# Fitting a minibinder to the surface of NlpD

The binder covered a patch of β-strands and neighbouring loops on the murein hydrolase activator NlpD from *Paraburkholderia*. Aliphatic side chains and tyrosines made part of this surface hydrophobic, while lysine, arginine and acidic residues offered charged partners nearby.

Target sequence: MLAWPLRGPVLKRFVPGKTNGIVIGGQAGEPVRAAAAGRVVYAGTGIPAYGPLVIIKHNDSLITAYGQNGKLLVQEGEAVTQGQPVGEVGQDSNGIASIQFEVRQDGRPADPLAWLPR

Starting sequence of the 93-residue minibinder: GEEEEEEEELLELIEEMEEFLKELKKVKNQKELRKLIKKIYKYMKRYKREHKASQDQIFFIAHLKAWLKENKPISKDKVEKLLKNFIERLKEQ

The predicted pose of the binder on its target:
């Protein structure tokens, strides 16, 4: 069971074939939290489409990603617990404070809303 | 042009991944499995350096790297599923 990485309005929904996850609105500087326990497998800025990005592997099937952070709080190789801060909300190109959140099951993008509690 | 070159690169990637899938089906133990995962990882790292990497490729590389760093048995069935899904995604592009 995944926990919300950020509590806020869903600004953009998962659309198979068009988007790879959801965008959750928040406030700049607000903590972005690990959706489940796991190990950080990427933390960096080397993938421009994602901005500052954290990727966490939770098990052999499940990976989550947290894009468009304003600041990263973890490093590759670090173990994290569910709810642990891994980043801080940044701003998109229009100044909107939000985070991009993706869930991948066996490498396929999945609708994060199906994994998150109501 | 650029569009034709990108198509050839994608077809090459698909072809190589399908060959890795054939190799995977012949794997009999953890030592062989880890060796193959490392071979796939090295191929993808080189591909990424020489070509513009897609989002799917970045996640695939990260998944392989994580398995190689973990000190526990890796499920061959999960590796096969990840690789099959990656190939299917490549063909959808």
């Amino acid at each position: 069971m995944l926990a919300w990485p950020l509590r806020g309005p869903v600004l953009k929904r998962f659309v198979p074939g068009k988007t790879n996850g959801i965008v959750i609105g928040g406030q700049a500087g607000e903590p972005v939290r690990a959706a489940a326990a796991g190990r950080v497998v990427y933390a960096g800025t080397g993938i421009p489409a994602y901005g500052p990005l954290v990727i966490i592997k939770h098990n052999d099937s499940l990976i989550t990603a947290y894009g468009q952070n304003g600041k990263l709080l973890v490093q590759e190789g670090e173990a994290v617990t569910q709810g642990q801060p891994v980043g801080e909300v940044g701003q998109d190109s229009n100044g909107i404070a939000s985070i991009q959140f993706e869930v991948r099951q066996d490498g396929r993008p999945a609708d994060p809303l199906a994994w998150l509690p109501r | 042009g650029e569009e034709e070159e990108e198509e050839e690169e994608l077809l090459e990637l698909i072809e190589e991944m399908e060959e890795f899938l054939k190799e995977l089906k012949k794997v009999k133990n953890q030592k062989e499995l880890r060796k193959l995962i490392k071979k796939i990882y090295k191929y993808m790292k080189r591909y990424k350096r020489e070509h513009k990497a897609s989002q799917d490729q970045i996640f695939f590389i990260a998944h392989l790297k994580a398995w190689l760093k973990e000190n526990k048995p890796i499920s061959k069935d999960k590796v096969e599923k990840l690789l099959k899904n990656f190939i299917e995604r490549l063909k959808e592009q």

The binder met this surface mainly through helices 3 and 4. All structures were computer models, and all effects on binding were predicted from them rather than measured. Each design added mutations to the running best, initially the starting sequence, and they were kept only if it improved. Below, target residues are labelled as such; all others belong to the binder.

## Design 1

The helix 3 mutations p.Ile58Asn and p.Ala66Glu sharply decreased predicted affinity. Asn58 still touched target Ile47, and Glu66 added a salt bridge to target Arg39, but Gln55 lost its hydrogen bonds to target Asn20 and Tyr50. Placing polar groups against target Ile47 and Val41 may have cost more than the bridge repaid.

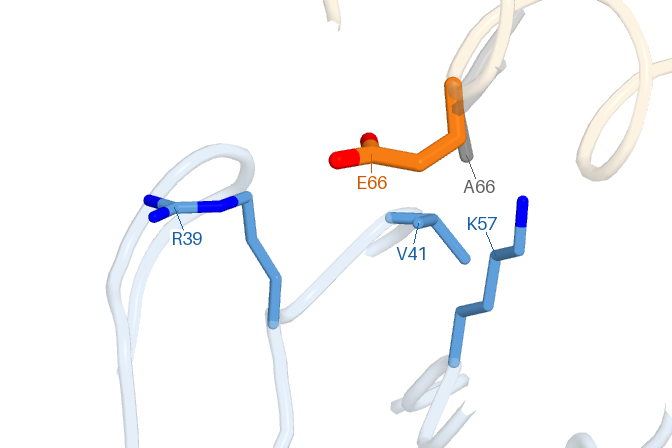
Mutation p.Ala66Glu beside target Arg39, Val41 and Lys57, with the old side chain gray, the new one orange and target residues blue. These views use one predicted model apiece and draw its polar contacts as dashes; a bond that most other predictions lack is treated as absent in the text.

## Design 2

Combining p.Asp56Trp and p.Lys65Val in helix 3 was predicted to be very harmful. Asp56 had formed a salt bridge with target Arg104, and Lys65 with target Glu76. Tryptophan instead lay against target Gly107, Arg108 and Pro109, while valine scarcely reached its partner. The added bulk apparently could not replace the charge pairs.

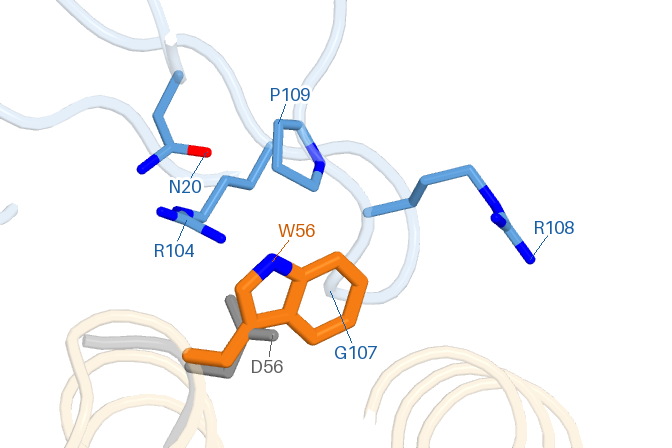
Mutation p.Asp56Trp near target Arg104, Gly107, Arg108 and Pro109.

## Design 3

With p.Phe59Val and p.His63Met in helix 3, the design outperformed the starting sequence in silico and became the running best. Valine kept phenylalanine's contacts with target Ile63 and Arg104 but gave up target Tyr50, Ile55 and Ala65. Methionine exchanged histidine's hydrogen bond to the backbone of target Asp60 for packing against that residue, still touching target Lys57 and Ile63.

Gln55 also changed partners, reaching target Ile47, Leu53 and Glu102. The smaller valine and flexible methionine may have let the helix settle more favorably, although neither was tested alone.

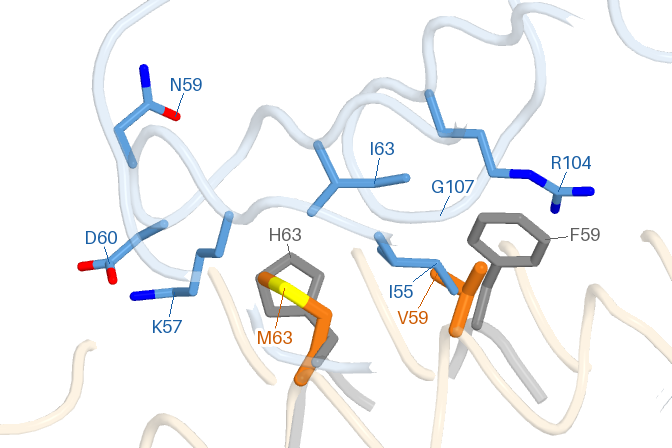
Mutations p.Phe59Val and p.His63Met among target Lys57, Asp60, Ile63 and Arg104.

## Design 4

Introducing p.Ile40Met in helix 2 and p.Ala53Ile in a loop left predicted affinity essentially unchanged, and neither was kept. Position 40 made no lasting target contact with either side chain, and position 53 only grazed target Ile47 before and after.

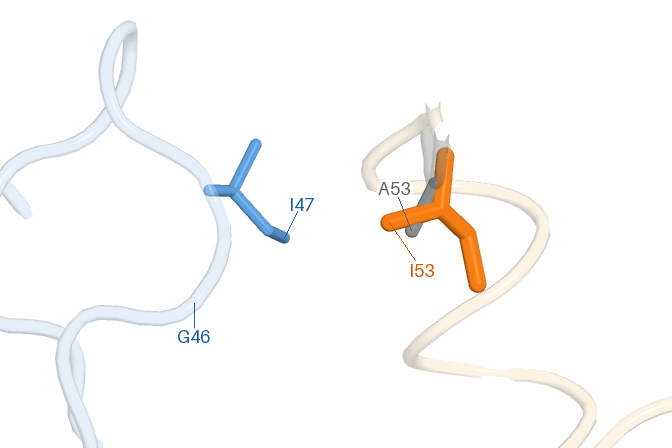
Mutation p.Ala53Ile beside target Gly46 and Ile47.

## Design 5

The loop mutation p.Glu70Asp, with p.Glu88Gln in helix 4, was expected to reduce affinity. The shorter Asp70 lost the salt bridge to target Lys57, and neutral Gln88 lost that to target Arg108. Lys72 also parted from target Asp60. Even conservative substitutions can remove the reach or charge that an ion pair needs.

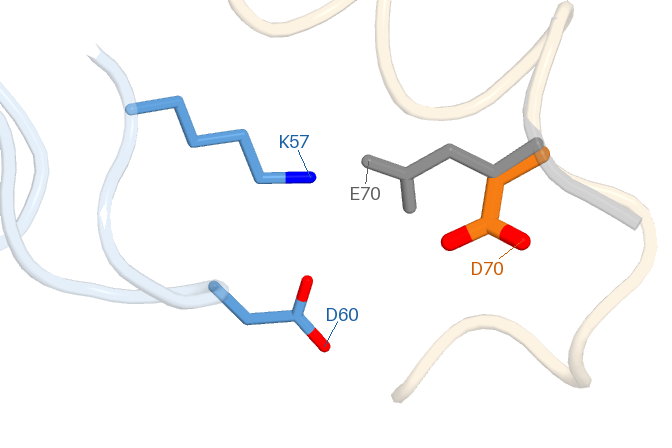
Mutation p.Glu70Asp near target Lys57 and Asp60.

## Design 6

In helix 3, p.Gln55Lys and p.Ile58Met were predicted to be harmless but offered no gain. Lysine replaced the hydrogen bond to target Glu102 with a salt bridge and lost contact with target Ile47. Methionine, like isoleucine, touched target Tyr42 and Ile47. The cost of stripping water from lysine may have offset its new attraction.

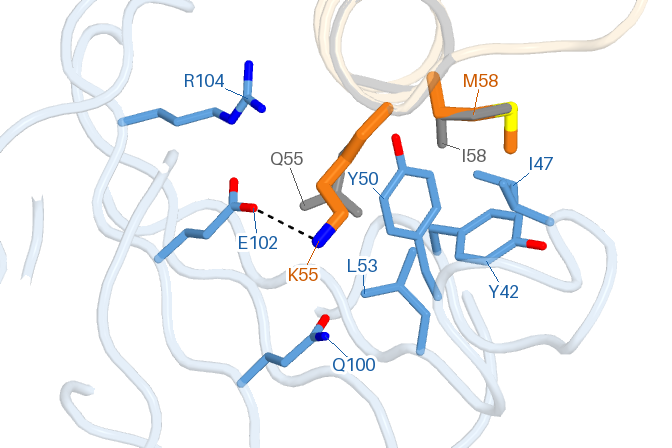
Mutations p.Gln55Lys and p.Ile58Met among target Tyr42, Ile47, Tyr50 and Glu102.

## Design 7

Predicted affinity decreased with p.Met63Glu in helix 3 and p.Glu88Asp in helix 4. Glu63 retained target Ile63 but lost methionine's contacts with target Lys57 and Asp60, perhaps because the acidic groups repelled each other. The shorter Asp88 no longer formed a salt bridge with target Arg108.

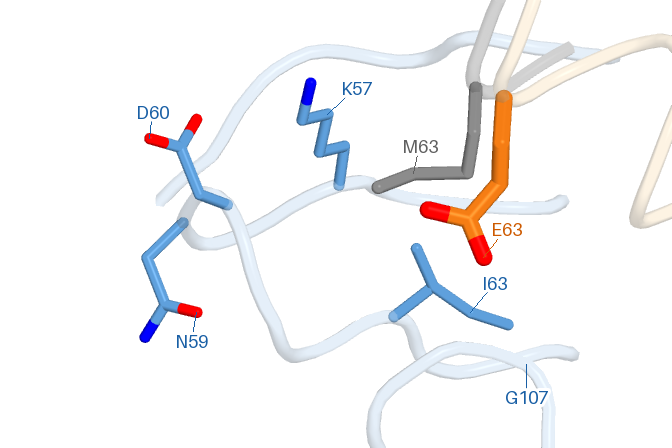
Mutation p.Met63Glu beside target Lys57, Asp60 and Ile63.

## Design 8

The design carrying p.Ser54Arg, p.Gln55Tyr and p.Glu70Tyr greatly underperformed the running best in silico. Tyr55 preserved glutamine's contacts and added target Arg104. In the loops, however, Arg54 lost serine's faint contact with target Ile47, and Tyr70 abandoned the salt bridge to target Lys57 to rest against target Arg39. Packing by Met63 and Trp67 against target Asp60 also disappeared, suggesting that this edge of the interface had loosened.

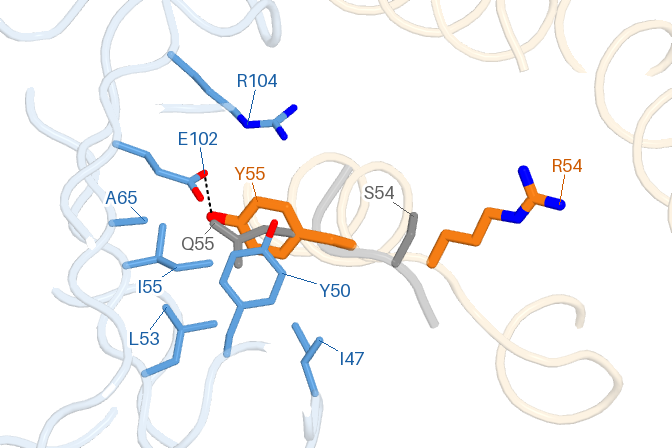
Mutations p.Gln55Tyr and p.Ser54Arg with target Ile47, Tyr50, Glu102 and Arg104.

## Design 9

Together, p.Gln55Met, p.Ile58Leu and p.Ala62Val in helix 3 increased predicted affinity, and all were carried into the new running best. Met55 gave up target Ile47 and the hydrogen bond to target Glu102, lying against target Tyr50, Leu53 and Ile55. Leu58 kept target Tyr42 and Ile47 while also reaching target Ile55. Val62 extended alanine's contact with target Val41 to target Tyr42.

Fuller coverage of these hydrophobic residues probably outweighed the lost hydrogen bond, but the gain could not be assigned to any single mutation.

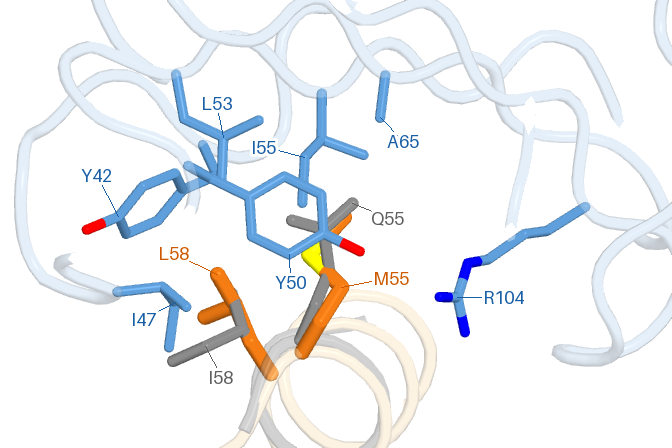
Mutations p.Gln55Met and p.Ile58Leu among target Tyr42, Ile47, Tyr50, Leu53 and Ile55.

## Design 10

The helix 3 pair p.Leu58Tyr and p.Val59Phe was predicted to be harmful. Phenylalanine regained target Ile55 and Ala65, but tyrosine kept only target Ile47 among leucine's partners, and Met55 lost target Leu53 and Ile55. Adjacent aromatic rings may have crowded their neighbours out of position.

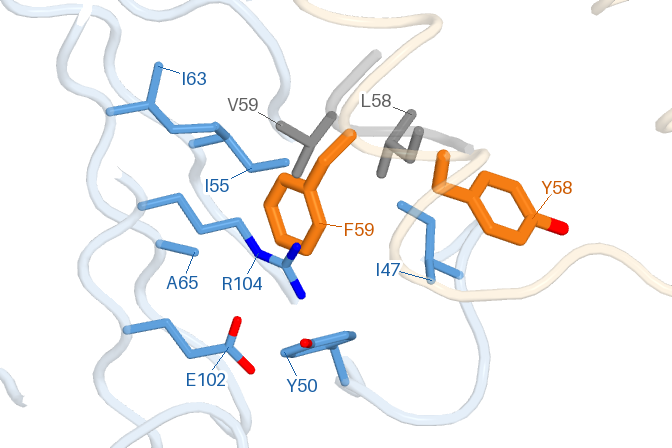
Mutations p.Val59Phe and p.Leu58Tyr near target Ile47, Ile55, Ile63 and Ala65.

## Design 11

A large decrease in predicted affinity followed p.Asp56Glu, p.Val59Leu and p.Leu82Gln. Glu56 preserved the salt bridge to target Arg104, Leu59 added target Ile55, and Gln82 in helix 4 gained hydrogen bonds to the target backbone at Asp60 and Gly107. These contacts did not explain the decline, although packing lost between Met63 and target Ile63, and between Trp67 and target Asp60, may have contributed.

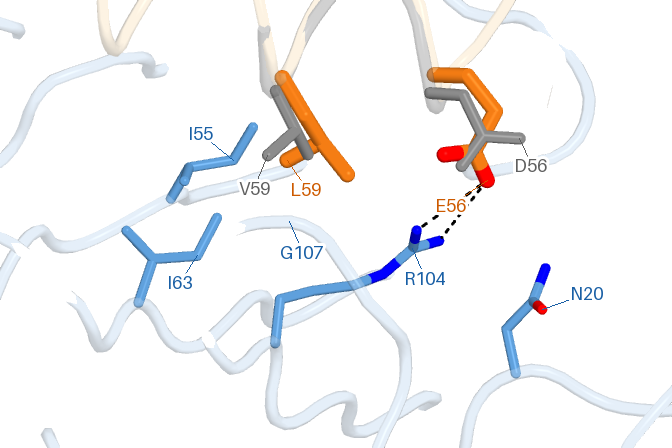
Mutations p.Val59Leu and p.Asp56Glu beside target Ile55, Ile63 and Arg104.

## Design 12

With p.Ala53Val in a loop and p.Arg89Met in helix 4, the design roughly matched the running best in silico. Position 53 still only brushed target Ile47. Met89 touched target Gly107 and Arg108, losing arginine's hydrogen bond to target Asn20 but removing a positive charge near target Arg104 and Arg108. These effects may have cancelled.

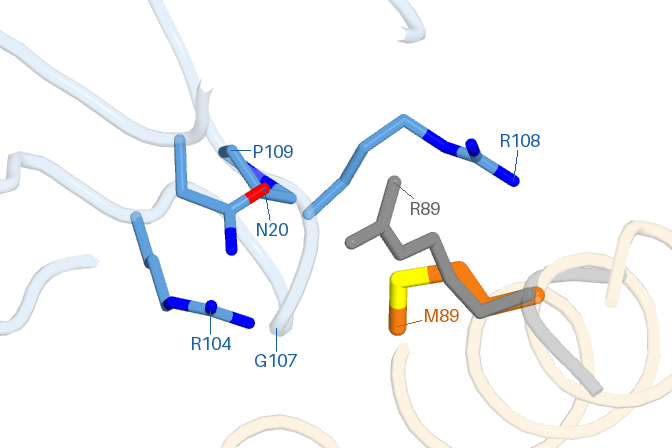
Mutation p.Arg89Met near target Asn20, Arg104 and Arg108.

## Design 13

Combining p.Glu7Arg and p.Lys45Glu with p.Arg89Met was predicted to be neutral. The charge reversals, in helices 1 and 2 respectively, involved no persistent target contact before or after. Met89 made the same exchange of contacts as in the preceding design.

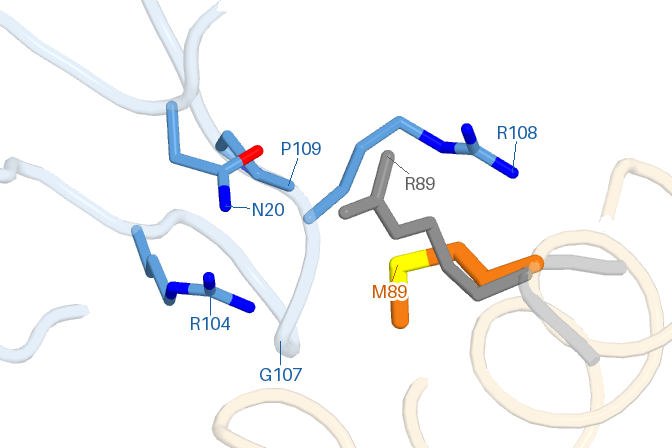
Mutation p.Arg89Met with target Gly107, Arg108 and Pro109.

## Design 14

Predicted affinity held steady after p.Lys72Asn in a loop and p.Glu92Asp in helix 4. Their respective salt bridges to target Asp60 and Arg108 disappeared, as did the proximity of Lys72 to the like charge of target Lys57. These bridges seemed to offer little net benefit.

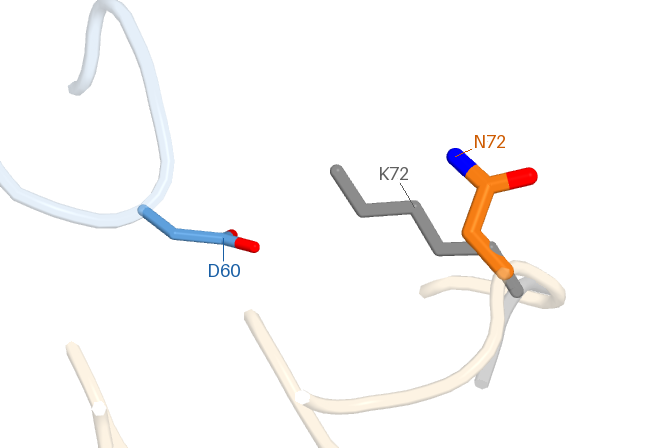
Mutation p.Lys72Asn near target Asp60.

## Design 15

The combination of p.Ala53Val, p.Lys78Glu and p.Leu82Gly was expected to reduce affinity. Position 53 remained marginal. In helix 4, Glu78 lost lysine's hydrogen bond to target Ser61 and brought negative charge near target Asp106, which Gly82, lacking leucine's side chain, hardly touched. Met63 shifted from its usual partners toward that aspartate, possibly because leucine no longer supported it.

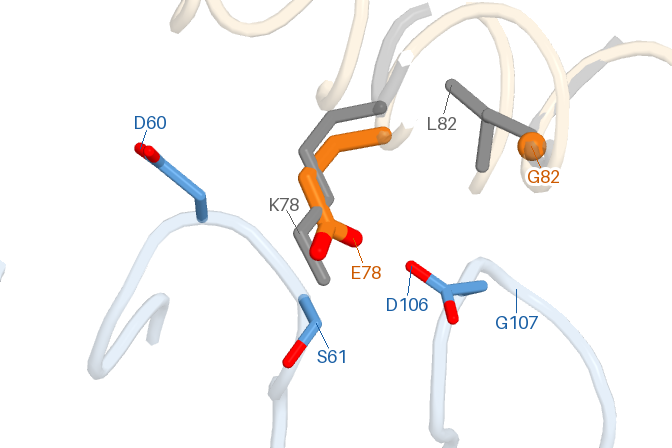
Mutations p.Lys78Glu and p.Leu82Gly beside target Asp60, Ser61 and Asp106.

## Design 16

Bearing p.Val62Ile in helix 3 and p.Asn85Trp in helix 4, this design underperformed in silico. Ile62 traded target Tyr42 for target Ile55. Trp85 replaced a hydrogen bond to the backbone of target Asp106 with packing against target Arg108 and Pro109. Met63 again left target Lys57, Asp60 and Ile63, suggesting that the extra bulk altered the fit.

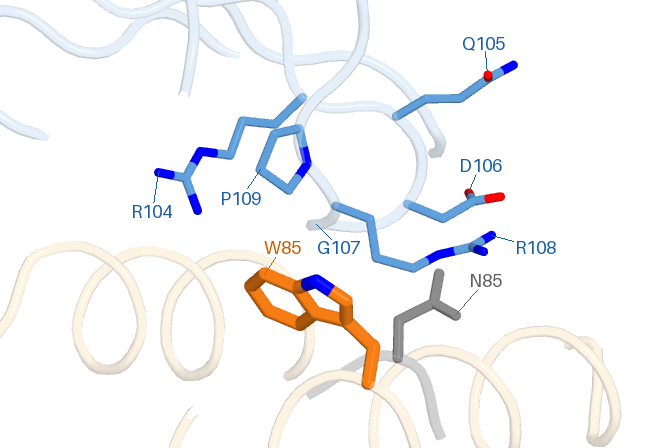
Mutation p.Asn85Trp near target Asp106, Arg108 and Pro109.

## Design 17

Mutations p.Leu58Met, p.Met63Gln and p.Leu82Arg lowered predicted affinity. Met58 lost target Ile55, while Gln63 replaced methionine's packing with a hydrogen bond to target Lys57. Arg82 gained a hydrogen bond to the backbone of target Asp106, but Trp67 separated from target Asp60 and Glu70 lost its salt bridge. The new polar bonds apparently did not compensate.

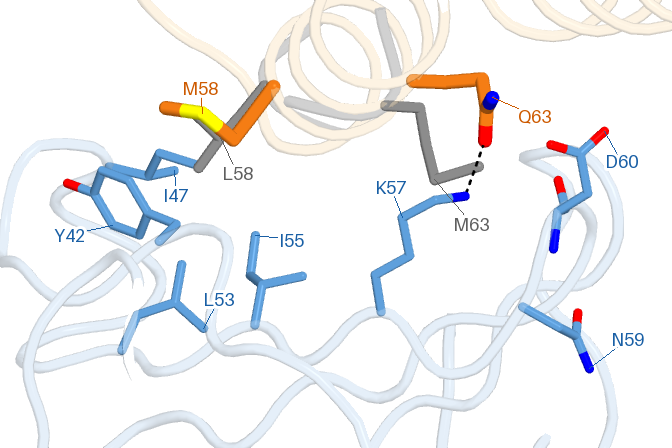
Mutations p.Leu58Met and p.Met63Gln among target Tyr42, Ile47, Ile55 and Lys57.

## Design 18

The charge changes p.Glu70Arg, p.Asn85Asp and p.Glu88Lys were predicted to be strongly harmful. Arg70 switched its salt bridge from target Lys57 to target Asp60. Asp85 gave up its hydrogen bond to pair with target Arg108, which Lys88 no longer engaged. Met63 also lost its usual partners, so the new ion pairs may have come at the expense of packing.

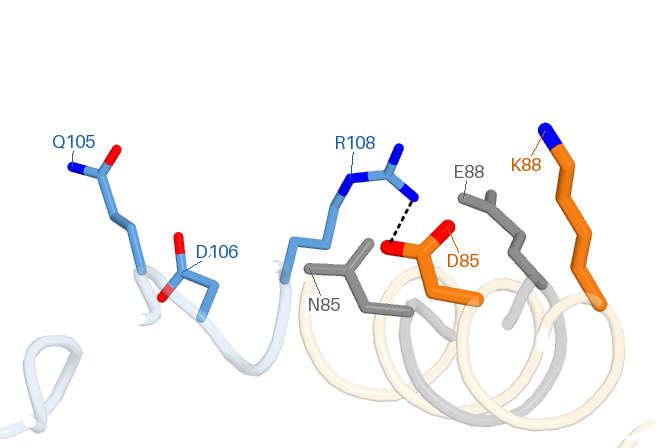
Mutations p.Asn85Asp and p.Glu88Lys with target Gln105, Asp106 and Arg108.

## Design 19

In helix 4, p.Asn85Val and p.Glu92Lys were expected to leave affinity about the same. Valine replaced asparagine's hydrogen bond with packing against target Asp106 and Arg108. Lys92 lost the salt bridge to target Arg108, again suggesting that Glu92 was dispensable.

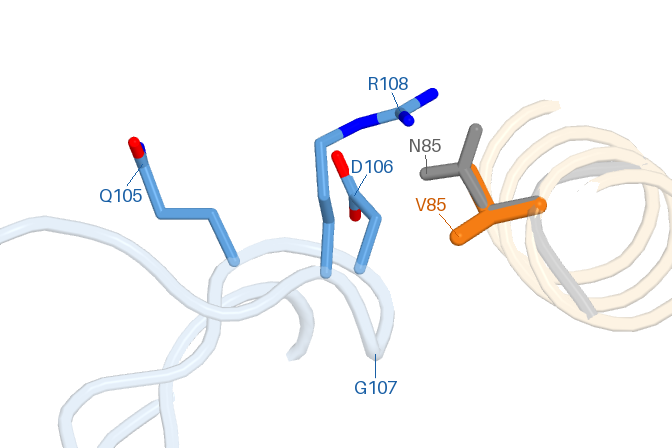
Mutation p.Asn85Val beside target Asp106, Gly107 and Arg108.

## The overall best and what the target wants

Design 9 was the overall best and far outperformed the starting sequence in silico, with a confidently predicted interface. It carried p.Gln55Met, p.Ile58Leu, p.Phe59Val, p.Ala62Val and p.His63Met, all in helix 3.

Final sequence: GEEEEEEEELLELIEEMEEFLKELKKVKNQKELRKLIKKIYKYMKRYKREHKASMDQLVFIVMLKAWLKENKPISKDKVEKLLKNFIERLKEQ

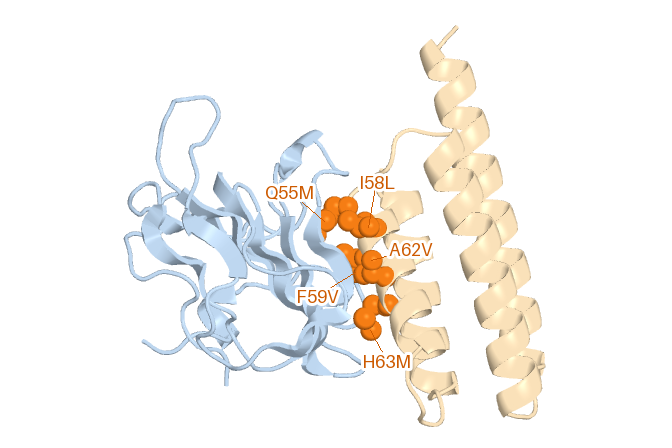
The final complex, with the target pale blue, the binder pale orange and side chains that differ from the start as orange spheres.

The predictions favored an aliphatic face on helix 3. Met55, Leu58 and Val62 covered the hydrophobic patch around target Val41, Tyr42, Leu53 and Ile55. A compact Val59 met target Ile63 and Arg104, and a flexible Met63 lay across target Lys57, Asp60 and Ile63.

Around that face, the favored designs kept Asp56, Lys65, Glu70 and Glu88 opposite target Arg104, Glu76, Lys57 and Arg108, respectively, with Trp67 against target Asp60 and Leu82 against target Asp106. Positions 53, 72, 89 and 92 appeared tolerant.

Because mutations came in groups, individual preferences remained inferences. Overall, the predictions argued against enlarging Val59, placing polar side chains at 58 or 63, replacing Leu82, or changing the length or charge of Glu70 and Glu88. They favored preserving the packing of helix 3 over adding hydrogen bonds or salt bridges that disturbed it.